The target is Orf20 from Enterobacterales.

Target sequence: MKSEMVEEKPAAFEYADLKLIEYRRKPQADRHGIVSDYVKFKGIPASDGDGFYACLSQYSITKFEELPLGEVLGWCDAGYQKDPKSLAEYTNLDAFQGNFSGWDGSYRPLEKLIKKSMNDDSSYKHVETVSHLVLGKDPHAIVKTTFRGTNAYGGLVKQTLVARVDVRTGEVDSILDN

Starting binder sequence: QKLTEKELLEIILKSEDNEITLTLEFRFGKNRLIILRVTVTYKDDDGDEEEVTVEYSDDDLDEFEEEEEEEEQ

All structures are modeled, and every effect on binding is a prediction drawn from them, not a measurement.

## Mutant 1

When E16V+R32K is applied to the starting binder, which serves as the first template, contact with the target should weaken. In the template, binder Glu16 grazes target Ala78, and binder Arg32 forms a salt bridge with target Glu65 near the like-charged Arg25. The mutant cannot be placed reliably on the target, which these modest contacts do not explain.

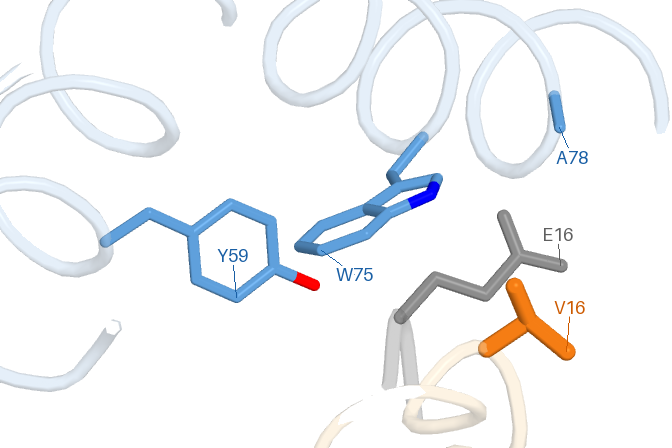
E16V overlaid on the template's pose near target Tyr59, Trp75 and Ala78, with the old side chain gray, the new one orange and target residues blue. Dashes in these pictures mark polar contacts in a single prediction; a bond that most other predictions lack is treated as absent in the text.

## Mutant 2

In the E10W+F26Y+F28L variant, predicted recognition of the target is poorer than in the template. Binder Glu10 originally rests against target Phe64, while Phe26 and Phe28 on the binder's first strand flank target Phe100. No dependable pose emerges, possibly because an added hydroxyl or a lost ring disturbs this aromatic cluster.

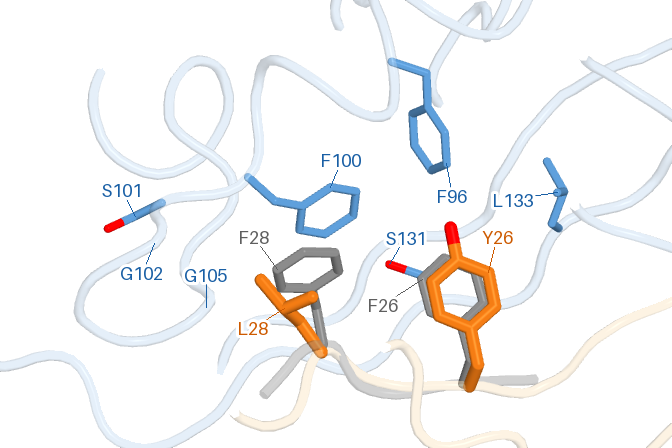
F26Y and F28L with target Phe96, Phe100, Gly105 and Ser131.

## Mutant 3

With E16R+N18T+K30F, computed binding comes out about equal to the template's. All three sit in binder loops. Arg16 and Thr18 only brush target Tyr90 and its surroundings, and Phe30 gains a backbone hydrogen bond to target Gly102, while binder Thr23 loses its packing with target Val134. The template is retained.

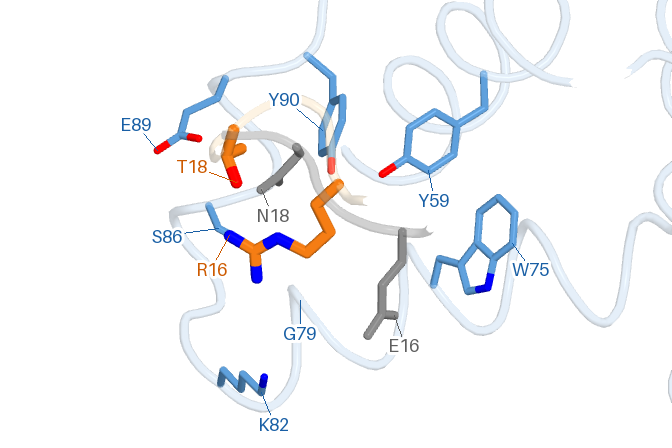
E16R and N18T with target Lys82, Glu89 and Tyr90.

## Mutant 4

When E16R+E25A+R32Q is applied, contact with the target should persist essentially unchanged. Binder Arg16 hydrogen-bonds to target Ser86. Ala25 still touches target His132 but lacks the glutamate's hydrogen bond to it, and Gln32 gives up the salt bridge with target Glu65. Either these polar contacts matter little or the gains offset their loss, and the template stays.

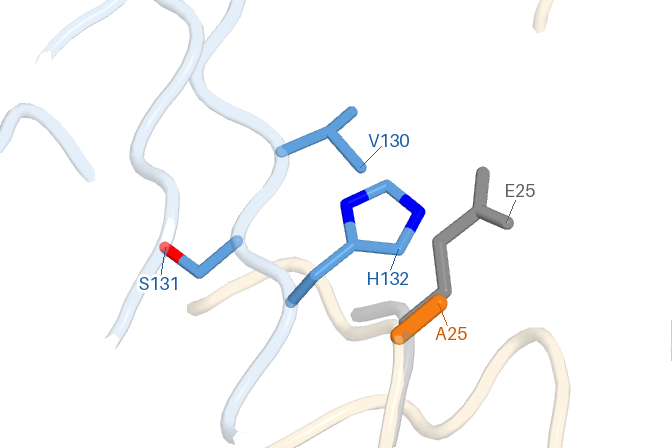
E25A with target Val130, Ser131 and His132.

## Mutant 5

In the F26V+F28E+N31Q variant, modeled recognition is poorer than in the template. The binder loses both rings flanking target Phe100, along with Asn31, which only skims target Gly102, and its placement becomes uncertain. Valine probably fills too little space, and glutamate brings charge to a nonpolar surface.

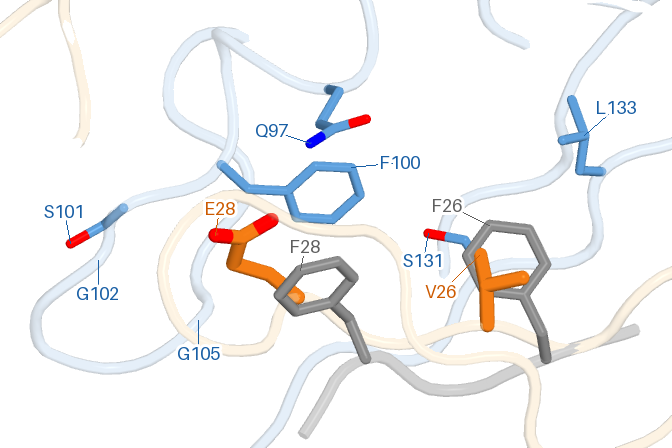
F26V and F28E with target Phe100, Ser101, Gly105 and Ser131.

## Mutant 6

With E10Q+L22G+E25Q, predicted binding comes out weaker than for the template. In the template, binder Leu22 lies against target Thr62 and pairs its backbone with target Leu135. The mutant has no reliable pose. Glycine, which removes packing and favors strands poorly, is a likelier cause than the two conservative glutamine substitutions.

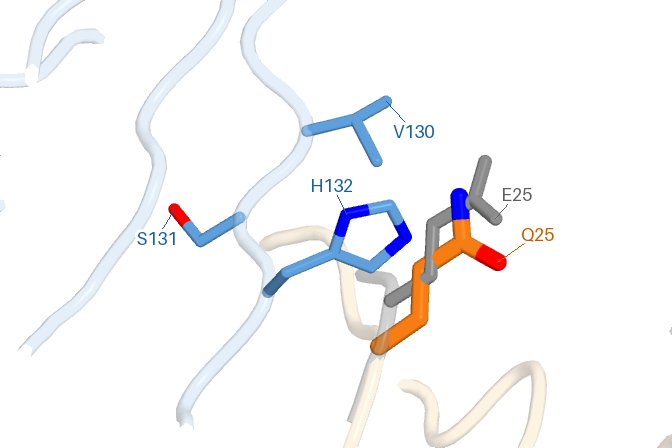
E25Q with target Val130, Ser131 and His132.

## Mutant 7

When D17S+L24A+F26L is applied, contact with the target should weaken. Binder Asp17 has no stable contact to lose here, but Leu24 covers target Ile61, Thr62 and Leu133, and Phe26 meets target Phe96 and Phe100. Shrinking both plausibly hollows out the hydrophobic center of the interface, and no convincing complex is obtained.

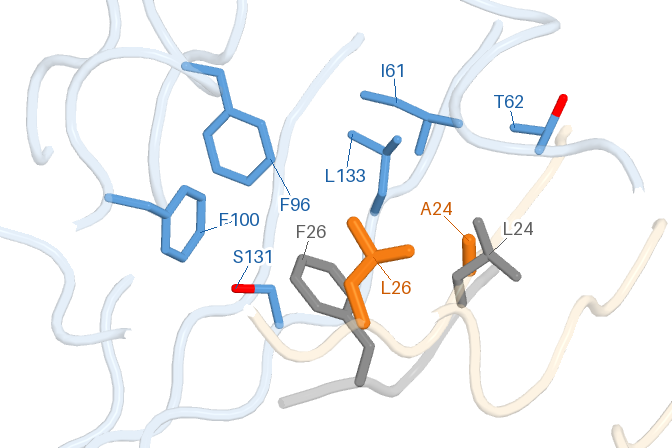
F26L and L24A with target Ile61, Thr62, Phe96, Phe100 and Leu133.

## Mutant 8

In the L22W+F28M+R32F variant, predicted recognition is greatly improved over the template. Binder Trp22 keeps the backbone pairing and spreads beyond target Thr62 to Ile61, Leu133 and Leu135. Met28 preserves contact with target Phe100 and Gly105, while Phe32 makes no lasting contact. Binder Leu13 gains a backbone hydrogen bond to target Phe64, although binder Thr23 and Leu33 lose packing.

The indole's broad nonpolar face is a plausible source of the gain, but it is not tested alone. This mutant becomes the template.

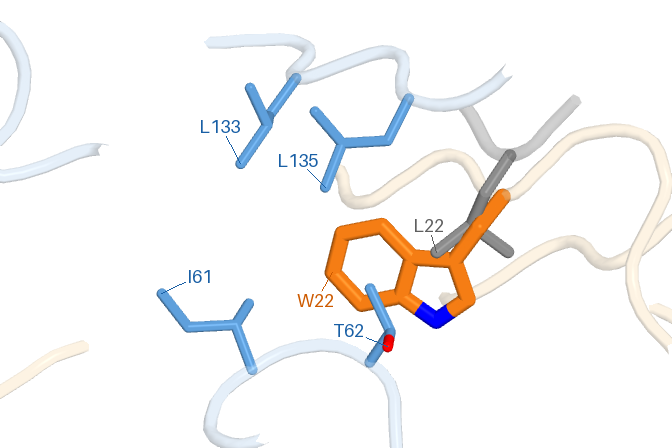
L22W with target Ile61, Thr62, Leu133 and Leu135.

## Mutant 9

With E16P+T23I+L24I, computed binding comes out stronger than for the template. Local contacts hardly change: binder Pro16 rests on target Trp75 as glutamate did, Ile23 skims the target strand, and Ile24 keeps its backbone pairing with target Leu133. Elsewhere, binder Ile12 and Asp17 gain hydrogen bonds involving target Lys63 and Tyr59, respectively, while some packing is lost. Proline may stiffen the loop, and isoleucine suits a strand. All three mutations are carried forward.

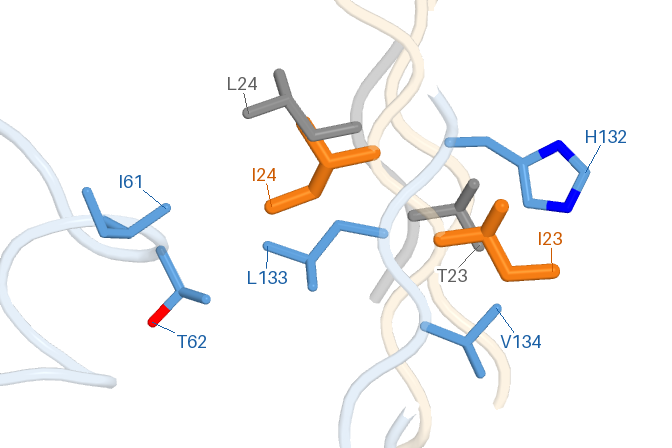
L24I and T23I with target Ile61, Thr62, His132, Leu133 and Val134.

## Mutant 10

When S15F+N31Y is applied, contact with the target should weaken sharply. Neither new ring engages the target, and the binder shifts. The hydrogen bonds from binder Ser15 and Ile12 to target Lys63 disappear, as does the one between binder Leu13 and target Phe64. Scattered new packing apparently cannot replace this network.

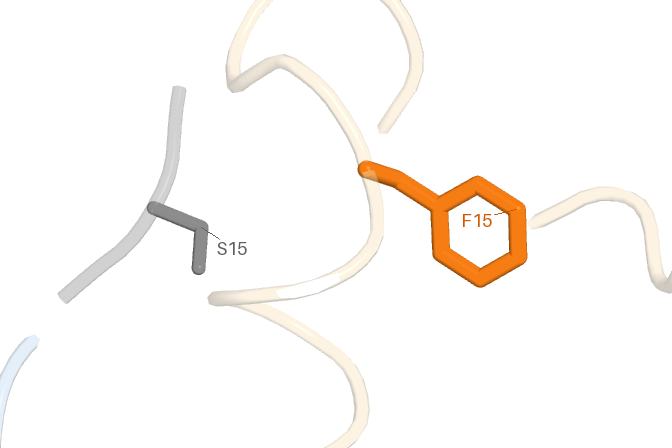
S15F with the old binder overlaid on the new pose, and no target residue near enough to draw.

## Mutant 11

In the I24T+E25K+F26Y variant, modeled recognition is far poorer than in the template, and the pose is unresolved. The template's residues here pair with the target strand at Leu133 and Ser131 and touch His132. Threonine and tyrosine presumably bring unwelcome hydroxyls to the hydrophobic face, although the charge reversal may also contribute.

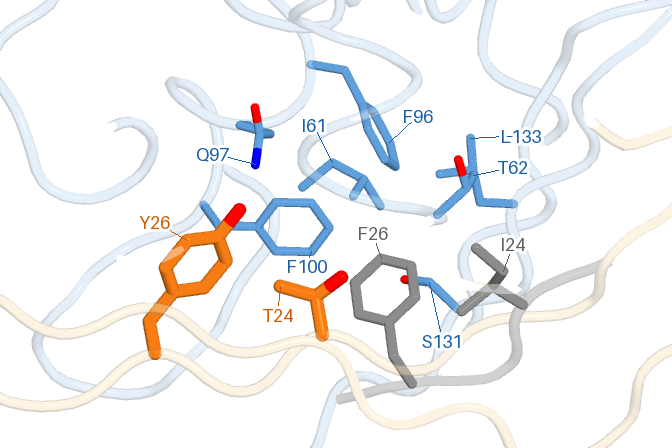
F26Y and I24T overlaid on the template's pose with target Ile61, Phe96, Phe100 and Leu133.

## Mutant 12

With I24L+M28R, predicted binding comes out much weaker than for the template. The contacts do not explain this: binder Leu24 still pairs with target Leu133, and Arg28 still meets target Phe100 and Gly105. Since earlier templates carried Leu24, a charge against the phenyl ring is the likelier liability, though losing isoleucine may matter too.

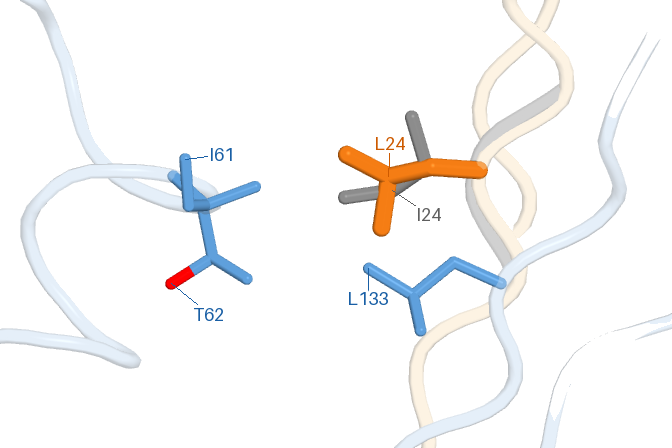
I24L with target Ile61, Thr62 and Leu133.

## Mutant 13

When S15Q+W22Y+D59E is applied, contact with the target should remain about the same. Binder Gln15 keeps the backbone hydrogen bond to target Lys63. Tyr22 lies against target Thr62 and Leu135 and adds a hydrogen bond to Lys63, while binder Glu59 stays clear of the interface. Another large aromatic thus seems acceptable at position 22, but the template is kept.

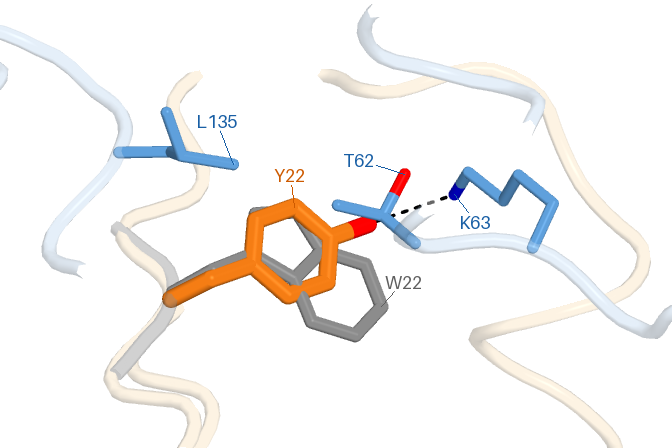
W22Y with target Thr62, Lys63 and Leu135.

## Mutant 14

In the I12L+L13Q variant, predicted recognition is improved over the template. At the end of the binder's first helix, Leu12 retains the backbone hydrogen bond to target Lys63. Gln13 keeps leucine's contacts with target Phe64, adds packing against Lys63, and hydrogen-bonds to the backbone of target Thr62. Its amide likely satisfies a polar group that leucine cannot. Binder Ile24 also gains contact with target Ile61, and this mutant becomes the template.

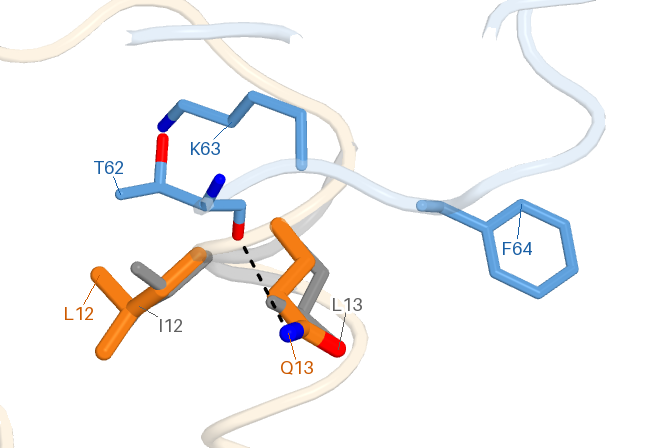
L13Q and I12L with target Thr62, Lys63 and Phe64.

## Mutant 15

With Q13L+D17N+L33I, computed binding comes out weaker than for the template. Binder Leu13 forfeits the hydrogen bond to target Thr62. Neutral Asn17 loses aspartate's salt bridge with target Lys63 and its hold on Tyr59, and Ile33 withdraws from target Ile61. A new salt bridge from binder Glu19 to Lys63 apparently does not compensate.

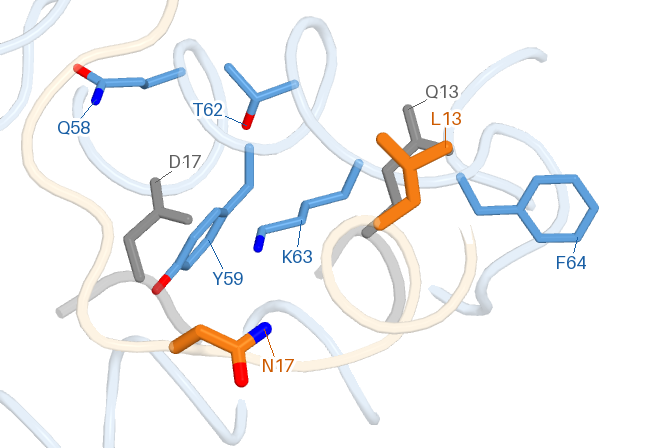
Q13L and D17N with target Tyr59, Thr62, Lys63 and Phe64.

## Mutant 16

When N18R+N31G is applied, contact with the target should be little changed. Neither binder loop position engages the target in the template, and afterward only Gly31 grazes target Gly102. Binder Glu25 loses its hydrogen bond to target His132, again at no evident cost. The template stands.

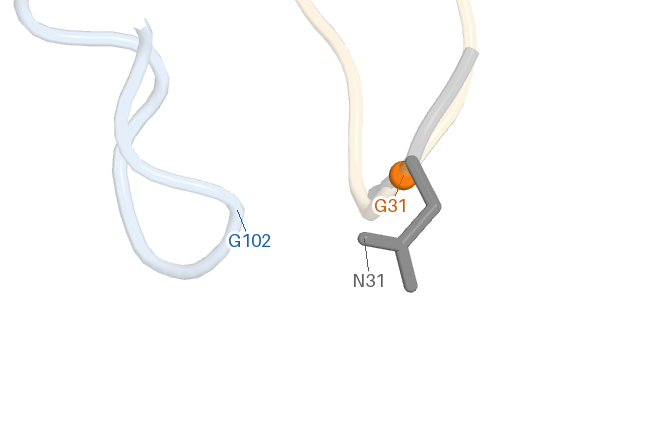
N31G with target Gly102.

## Mutant 17

In the S15W+I24N+R27S variant, modeled recognition is far poorer than in the template, with no trustworthy pose. Binder Arg27 only brushes target Thr129, so the other changes are more suspect. Asparagine replaces a hydrophobic side chain lying against target Ile61 and Thr62, and tryptophan may disturb the binder loop that holds target Lys63.

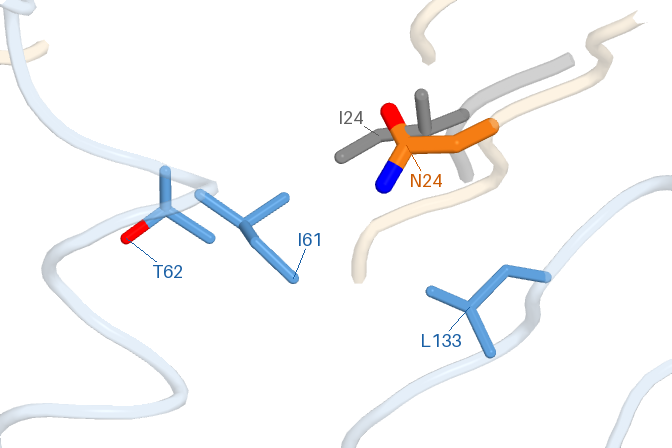
I24N with target Ile61, Thr62 and Leu133.

## Final design

The best design is mutant 14, which carries I12L+L13Q+E16P+L22W+T23I+L24I+F28M+R32F. Its interface is modeled with confidence, and it is predicted to bind far better than the starting binder.

Final binder sequence: QKLTEKELLEILQKSPDNEITWIIEFRMGKNFLIILRVTVTYKDDDGDEEEVTVEYSDDDLDEFEEEEEEEEQ

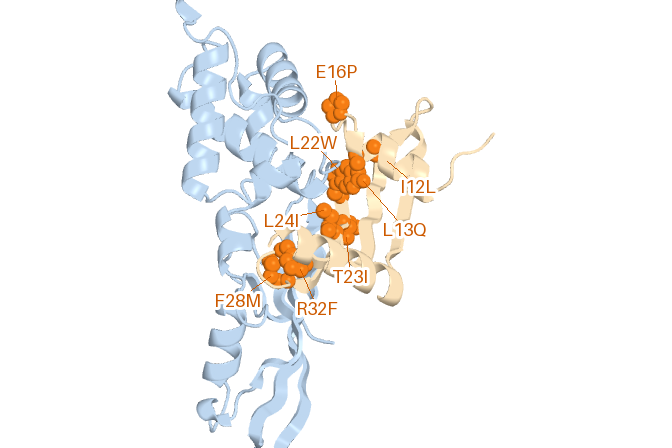
The final complex, with the target pale blue, the binder pale orange and side chains that differ from the start as orange spheres.

The predictions favor a binder strand that pairs with target Leu135, Leu133 and Ser131 through positions 22, 24 and 26. Its side chains form a hydrophobic row: tryptophan or tyrosine at 22 against target Thr62, isoleucine or leucine at 24 near Ile61, phenylalanine at 26 against Phe96 and Phe100, and methionine or phenylalanine at 28 over Phe100 and Gly105.

They also favor a polar grip on target Thr62 to Phe64, built from the backbone of binder positions 12, 13 and 15, the amide of Gln13, and a salt bridge from Asp17 to target Lys63. Binder Pro16 rests on target Trp75, while positions 18, 30 and 32 appear permissive.

Because mutations are tested in groups, individual preferences remain inferences. The predictions argue against glycine at binder position 22, small or polar residues at 24, replacing Phe26, charge at 28 and bulky aromatics at 15.